# Side-chain changes in a minibinder against a bacterial dehydratase

The starting design was a 68-residue minibinder modelled against 3-hydroxydecanoyl-[acyl-carrier-protein] dehydratase from Pseudomonas putida.

Target sequence: MTKQHAFTREDLLRCSRGELFGPGNAQLPAPNMLMVDRITHISEEGGKYGKGELVAELDINPDLWFFACHFEGDPVMPGCLGLDAMWQLVGFFLGWQGLPGRGRALGSGEVKFFGQVLPEAKKVTYNIHIKRVLKGKLNMAIADGSVSVDGREIYTAEGLRVGVFTSTDNF

Starting design: SREITFRVLSTEFEQSPDNYRAVFTIEMPDGSKYDLVIYDDNGKVGFKLYDENGRELPDGFRALFRVN

Folding the sequences together gives this model.
């Protein structure tokens, strides 16, 4: 059985509807909050730890909704959307591995923002390096991530933590 | 160039077909804490920042997250 190692925007929209990994499993957010246009590479054995990686992209243009409101007359992509996207990608990895349950970010270690995505940019790239996948009562992953714009790294995050949870009835 | 550093202590999410709300509790290097909110309320999207007392900081989001 061969896993798919790249995903188009349409594949990601299927994921947001529960149609990629099935109902009750990892889902990306609805289109307004989906900050990923494609996954160009995902593997179980790549990355700097040899434990998995994702490479994903977001196409940038001036008409993206956040440029109008963040901030009027001074448009810039909010760094928190890039951070949220990195957690979403770690959650995607867990679902892609076949672990059941909906994804939730659990926190992170150090996050740094040191550059900007302006409306004139062409492309944001996310790089996720899976450090550990823990399987047990809670299935979770720990990863590091980075965000680049047009080839220039602008954000890093250490120790991104995401779990998958099989039952919302047991809040 | 300016660099912003923080860590995320916890998160909370609320999601339905027409709504999304994520709350990140962040800690700055000086120990101060904030709730950073991302929301989509039936297509009305936005961001908010709150201090530890739940007080909204309407200009604080720009001051904390506008980077070079």

The binder's first strand lay alongside a target strand, forming backbone hydrogen bonds with the target's Ser108, Val111 and Phe113. Three more strands presented side chains to target residues including Met33, Trp65, Cys80 and Trp87, while the binder's helix and tail reached the target loops around Phe71 and Gln116. All structures and outcomes described here were computed, not measured. Each mutant was made from, and compared with, the best design so far, called the parent.

Mutant 1. Lysine was put in place of Val8, a first-strand residue that rested against the target's Trp87 and Gly107 and paired with the backbone of Ser108. This mutation was predicted to render the binder far less sticky toward the target, and the parent was kept. No reliable bound arrangement emerged. A long, charged side chain probably could not settle where the compact valine had met the tryptophan ring.

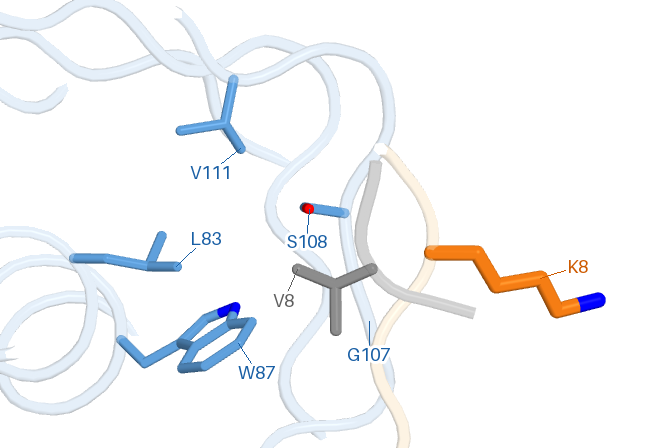
Lysine (orange) in place of the binder's Val8 (gray), with target residues including Trp87, Gly107 and Ser108 in blue. Each close-up shows one of several predicted models, with close polar atoms joined by dashes; the text counts only contacts that most of the models share.

Mutant 2. Tyrosine in place of Arg2 was combined with lysine in place of Phe6. The arginine had only grazed the target's Phe113 and Phe114, whereas the phenylalanine lay against Leu83, Val111 and Phe113. Were the pair adopted, the target was expected to be held far more weakly, so both were dropped. The binder could not be placed with confidence. A charge in the hydrophobic patch around position 6 was the likelier cause, although neither mutation was tested alone.

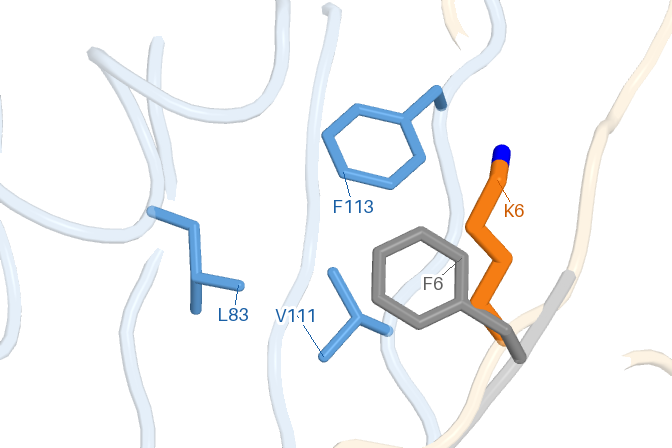
Lysine in place of the binder's Phe6, beside target residues Leu83, Val111 and Phe113.

Mutant 3. Tyrosine was put in place of Ile4, whose backbone was hydrogen-bonded to that of the target's Phe113. For this mutation, predicted binding was about steady, and the parent stayed. The tyrosine kept the bond and added no contact, consistent with a residue that worked mainly through its backbone.

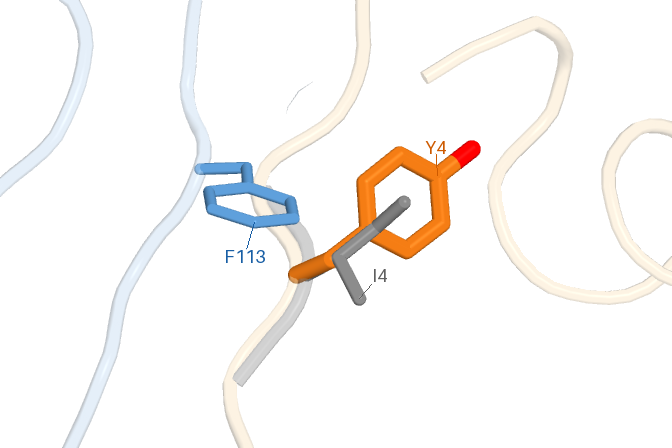
Tyrosine in place of the binder's Ile4, beside the target's Phe113.

Mutant 4. This mutant carried phenylalanine in place of Leu9 and serine in place of Asp40. The leucine had brushed the target's Leu106, while the aspartate, on the third strand, hydrogen-bonded to the target's Asn32 and leaned on Met33. In the prediction, the pair rendered the binder much less sticky, and it was discarded. No dependable complex was obtained. Serine may have been too short to reach Asn32, but the added bulk at position 9 could also have been responsible.

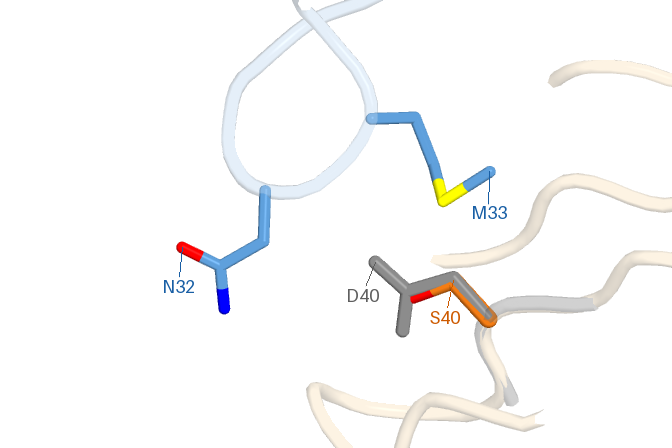
Serine in place of the binder's Asp40, with target residues Asn32 and Met33.

Mutant 5. Tryptophan was put in place of Ile4, the backbone partner of the target's Phe113. Had this mutation been adopted, the modelled hold on the target would have been weaker, so isoleucine remained. The backbone bond survived, and the contacts did not explain the decline. Branched residues such as isoleucine favor strands, and the large indole may have suited this one less well.

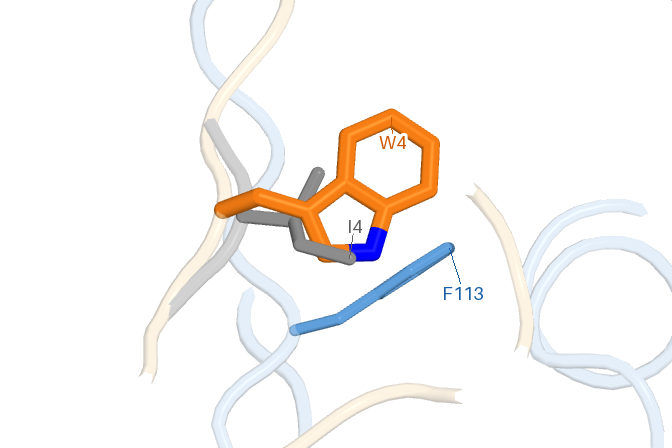
Tryptophan in place of the binder's Ile4, next to the target's Phe113.

Mutant 6. Arginine was put in place of Phe6, whose ring sat among the target's Leu83, Val111 and Phe113. For this single mutation, computed binding was far lower, and the parent was retained. The binder found no convincing position on the target. As with lysine at this site, the likely difficulty was burying a charge among side chains that offered it no partner.

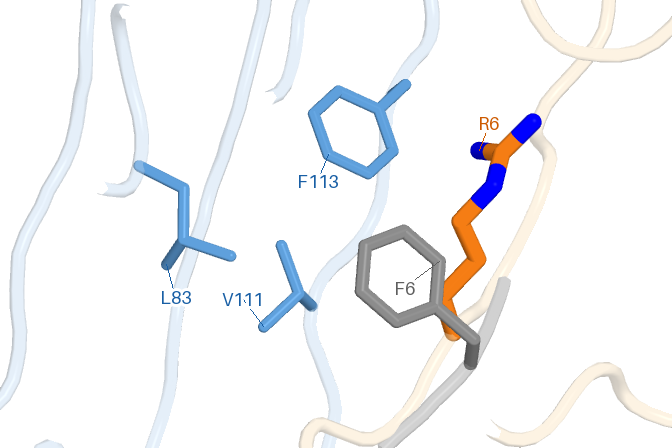
Arginine in place of the binder's Phe6, with target residues Leu83, Val111 and Phe113.

Mutant 7. Methionine was put in place of Phe24, which reached from the second strand to Asp84 and Trp87 on a target helix. The mutation was predicted to make the binder stickier, and this mutant became the parent. Met24 kept the contact with Trp87 but no longer pressed on Asp84. A flexible hydrophobic chain may have fitted beside the tryptophan without crowding the charged aspartate.

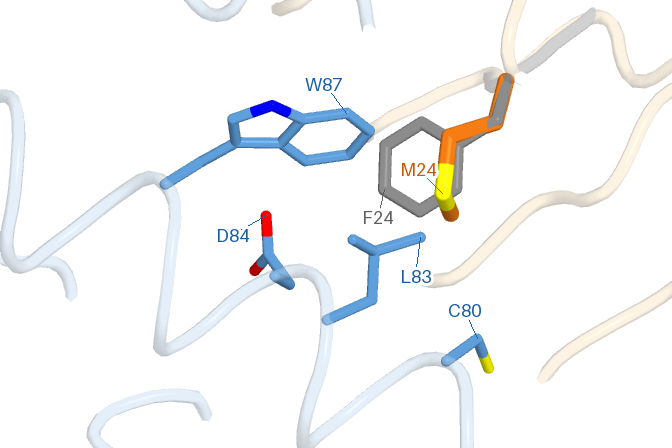
Methionine in place of the binder's Phe24, with target residues Cys80, Leu83, Asp84 and Trp87.

Mutant 8. Proline was put in place of Val45, a fourth-strand residue touching the target's Asn32, Met33 and Trp65. With proline adopted, the target was expected to be held more tightly, and the mutation was carried forward. Pro45 retained Asn32 and Trp65 but left Met33. The binder's Gly43 gained a backbone hydrogen bond to Asn32, while its Gln15 lost contact with the target's Pro29. Proline restricts the backbone and may have steadied the neighboring turn in a useful shape.

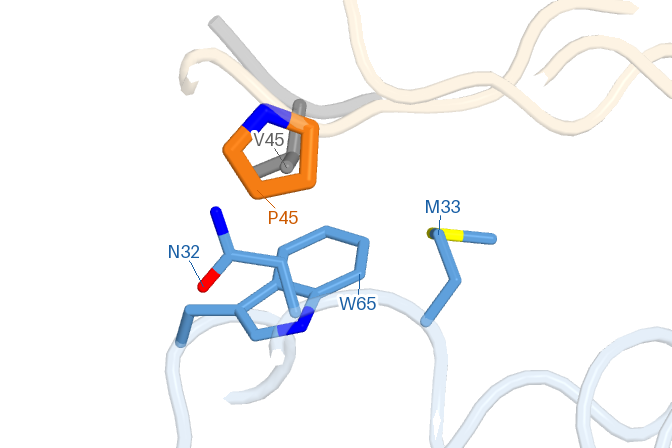
Proline in place of the binder's Val45, with target residues Asn32, Met33 and Trp65.

Mutant 9. Tyrosine in place of Ile4 was tried again, now alongside Met24 and Pro45. The isoleucine still paired with the backbone of the target's Phe113. This time predicted binding was lower, and the parent stood. The pairing persisted, and the binder's Phe47 gained a contact with the target's Phe66, neither of which explained the loss. A mutation tolerated in one parent thus appeared costly in another.

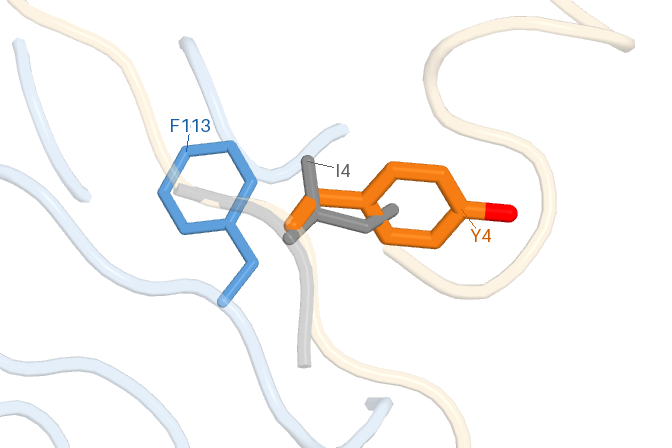
Tyrosine in place of the binder's Ile4, alongside the target's Phe113.

Mutant 10. Alanine in place of Arg7 accompanied tryptophan in place of Phe65. The arginine had skimmed the target's Ser108, Gly109 and Glu110, and the phenylalanine, on the binder's helix, touched the target's Phe113. Together the mutations rendered the modelled binder less sticky, and neither was kept. Yet the new tryptophan reached the target's His70, Gly79 and Cys80 as well as Phe113, and the binder's Val67 gained contacts with Phe113 and Phe114. Crowding by the larger ring, or loss of the arginine's charge near Glu110, may have outweighed these additions.

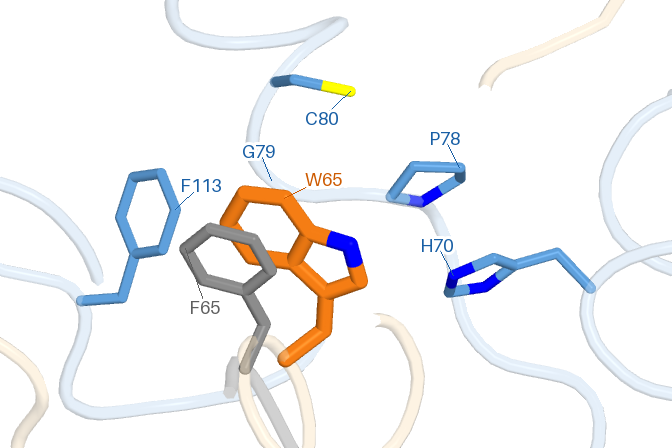
Tryptophan in place of the binder's Phe65, with target residues including His70, Cys80 and Phe113.

Mutant 11. Valine was put in place of both Phe6 and Gln15. The former had covered the target's Leu83, Val111 and Phe113, and the latter hydrogen-bonded to the backbone of the target's Leu28. Were both adopted, the target was predicted to be held far more weakly, so the parent remained. Val6 kept only the backbone bond to Val111, and Val15 made no lasting contact. Valine was probably too small for the hydrophobic patch, though the lost glutamine bond may have contributed.

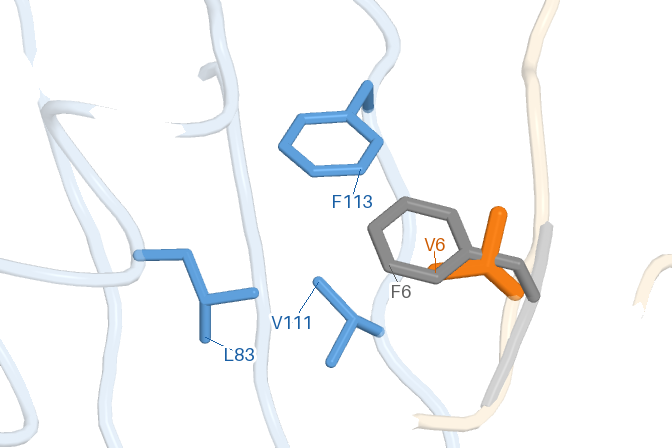
Valine in place of the binder's Phe6, with target residues Leu83, Val111 and Phe113.

Mutant 12. Tyrosine was put in place of Asn68, the binder's last residue, which rested on the target's Phe113. Computed binding was essentially steady, and the mutation was not taken up. Tyr68 lay along the target from Phe113 to Gln116 and formed a backbone hydrogen bond with Gly79. The cost of ordering a mobile chain end may have offset these contacts.

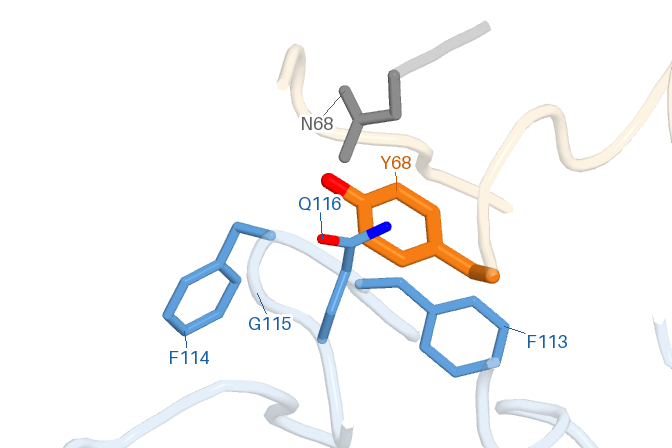
Tyrosine in place of the binder's Asn68, with the old binder laid onto the new pose beside target residues Phe113 to Gln116.

Mutant 13. Lysine in place of Ile4 came with phenylalanine in place of Arg62. The isoleucine had paired with the target's Phe113, while the arginine lay on the target's Phe71 and formed a salt bridge with Asp74. The pair was predicted to leave the binder less sticky and was set aside. Lys4 kept the backbone bond, and Phe62 touched the target's His70 and Phe71, but the salt bridge was gone. The binder's Ile38 and Phe61 also lost contact with the target's Met33 and Phe71, respectively. The missing charge pair was a plausible cause, though its effect could not be separated from that of the lysine.

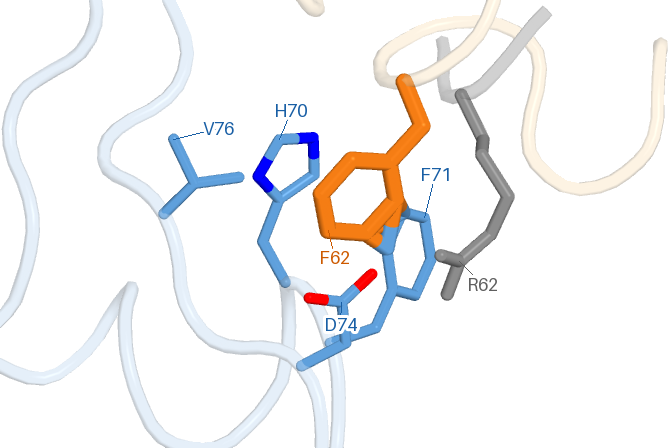
Phenylalanine in place of the binder's Arg62, with target residues His70, Phe71, Asp74 and Val76.

Mutant 14. Leucine was put in place of Glu3, a loop residue that touched the target's Lys112 and Phe114 and formed a salt bridge with the lysine. Were leucine adopted, the target was expected to be held about equally tightly, and the parent was left unchanged. Leu3 touched both residues without the bridge, and a few contacts elsewhere lapsed, including the bond from the binder's Gly43 to the target's Asn32. This salt bridge probably contributed little, or nonpolar contact made up for it.

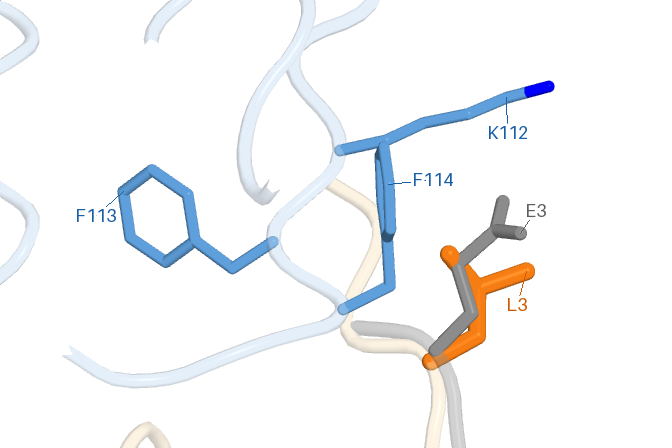
Leucine in place of the binder's Glu3, with target residues Lys112, Phe113 and Phe114.

Mutant 15. Leucine was put in place of Phe47, which projected from the fourth strand against the target's Trp65, Cys69, His70 and Pro78. For this mutation, predicted binding was higher, and the mutant became the parent. Leu47 kept Trp65 and Pro78, and the binder's Asn68 gained a backbone hydrogen bond to His70, although its Gln15 and Ile38 lost contact with the target's Leu28 and Cys80, respectively. The contacts gave no clear explanation, but a smaller side chain may have let the surfaces settle together more easily.

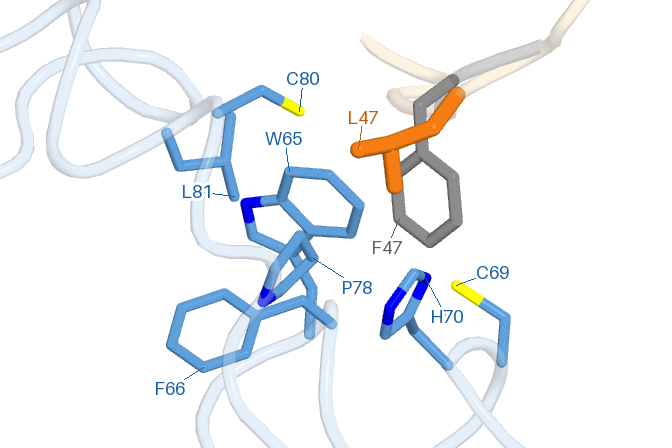
Leucine in place of the binder's Phe47, with target residues including Trp65, Cys69, His70 and Pro78.

Mutant 16. Leucine was put in place of Ala22, a second-strand residue that scarcely reached the target's Asp84. In the prediction, this rendered the binder stickier, and the mutation was carried forward. Leu22 lay against both Asp84 and Trp87 of the target. The binder's Thr11 gave up packing against Trp87 and Ala105 and gained a backbone hydrogen bond to the target's Arg104, which the binder's Phe13 now also touched. Leucine probably filled space that alanine had left empty beside the target helix.

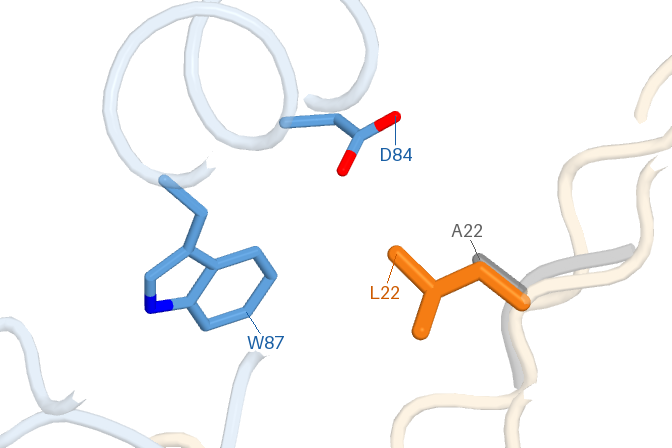
Leucine in place of the binder's Ala22, with target residues Asp84 and Trp87.

Mutant 17. Arginine was put in place of Ser10, which made only glancing contact with the target's Leu106. Had it been adopted, the predicted hold on the target would have been about as tight, so serine stayed. Arg10 likewise only brushed Leu106, suggesting that this side chain pointed largely away from the interface.

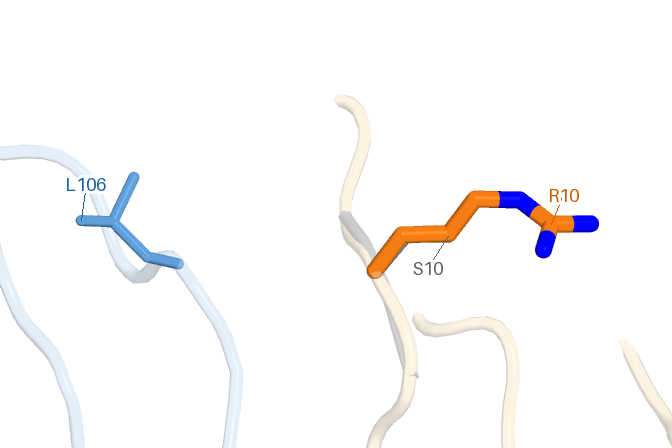
Arginine in place of the binder's Ser10, near the target's Leu106.

Mutant 18. Leucine was put in place of Phe6, still seated against the target's Leu83, Val111 and Phe113. Modelled binding was roughly steady, and the parent kept its phenylalanine. Leu6 lost Leu83 but preserved the other contacts and the backbone bond to Val111. The binder's Ile4 came against the target's Phe113 as the binder's Phe65 left it. The site apparently needed sufficient hydrophobic bulk, but not necessarily an aromatic ring.

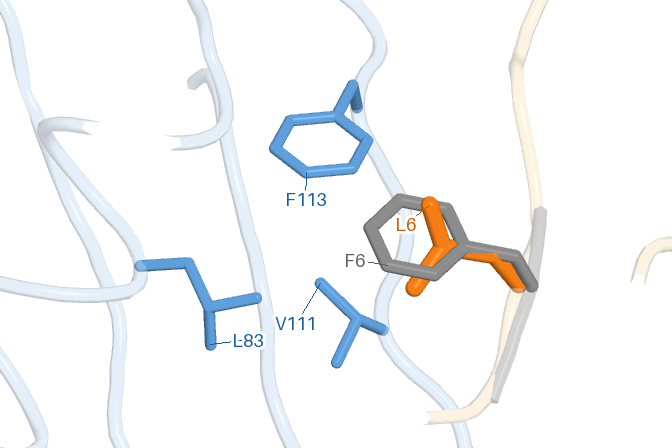
Leucine in place of the binder's Phe6, with target residues Leu83, Val111 and Phe113.

Mutant 19. Leucine was put in place of both Phe61 and Val67. The phenylalanine had rested on the target's His70 and Phe71, while the valine hardly reached Gln116. The pair was predicted to make the binder stickier, and both were kept. Leu61 touched only Phe71, but Leu67 stretched along the target from Phe113 to Gln116, making a backbone hydrogen bond to the latter. The binder's Leu47 traded the target's Trp65 for packing and a backbone hydrogen bond with His70. Longer reach at position 67 and more room around His70 may both have helped, but neither mutation was tested alone.

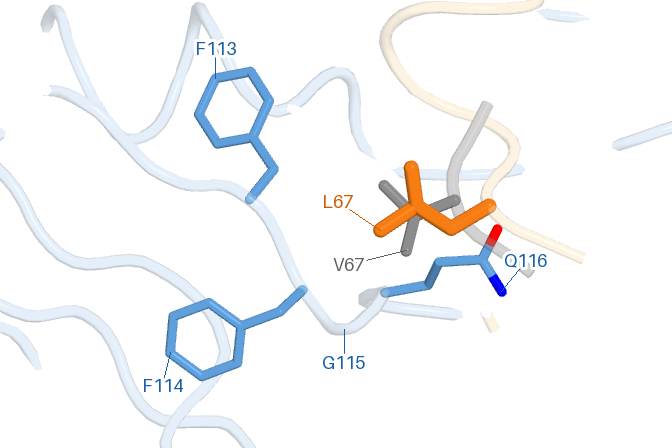
Leucine in place of the binder's Val67, with target residues Phe113, Phe114, Gly115 and Gln116.

Mutant 19 was the best design overall, with a confidently modelled interface and predicted binding far better than that of the start. It carried Leu22, Met24, Pro45, Leu47, Leu61 and Leu67.

Final design: SREITFRVLSTEFEQSPDNYRLVMTIEMPDGSKYDLVIYDDNGKPGLKLYDENGRELPDGLRALFRLN

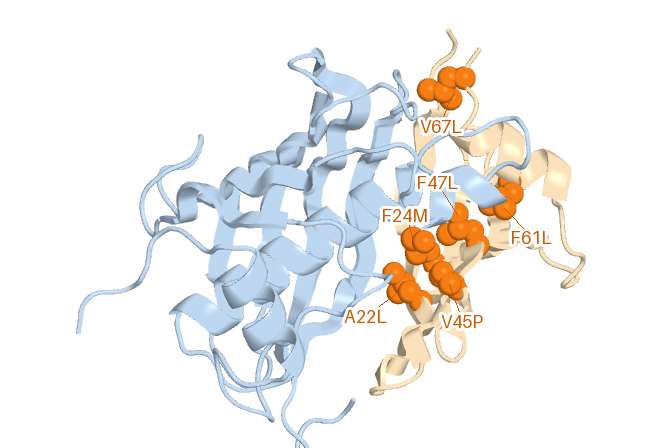
The whole final complex, with the target pale blue, the binder pale orange and the side chains that differ from the start as orange spheres.

The predictions favored a binder that paired with the target's strand through the backbone at positions 4, 6 and 8, with isoleucine at 4, phenylalanine or leucine at 6, and valine at 8. Against the target's Trp87 they favored leucine at binder position 22 and methionine at 24. Toward the target's Asn32, His70 and Pro78, they preferred a rigid proline at 45 and leucine over phenylalanine at 47. Leucines at 61 and 67 were favored as a pair. The binder's Asp40 and Arg62, polar partners of the target's Asn32 and Asp74, appeared worth keeping, although each was changed only alongside another mutation.

The predictions most clearly disfavored a positive charge at binder position 6 or 8. They also weighed against large aromatic residues at 4 and, on the less certain evidence of double mutants, against valine at 6 and tryptophan at 65. The mutations tried at 3, 10 and 68 made little difference. Overall, they favored hydrophobic side chains sized to their sites over those that simply touched more of the target.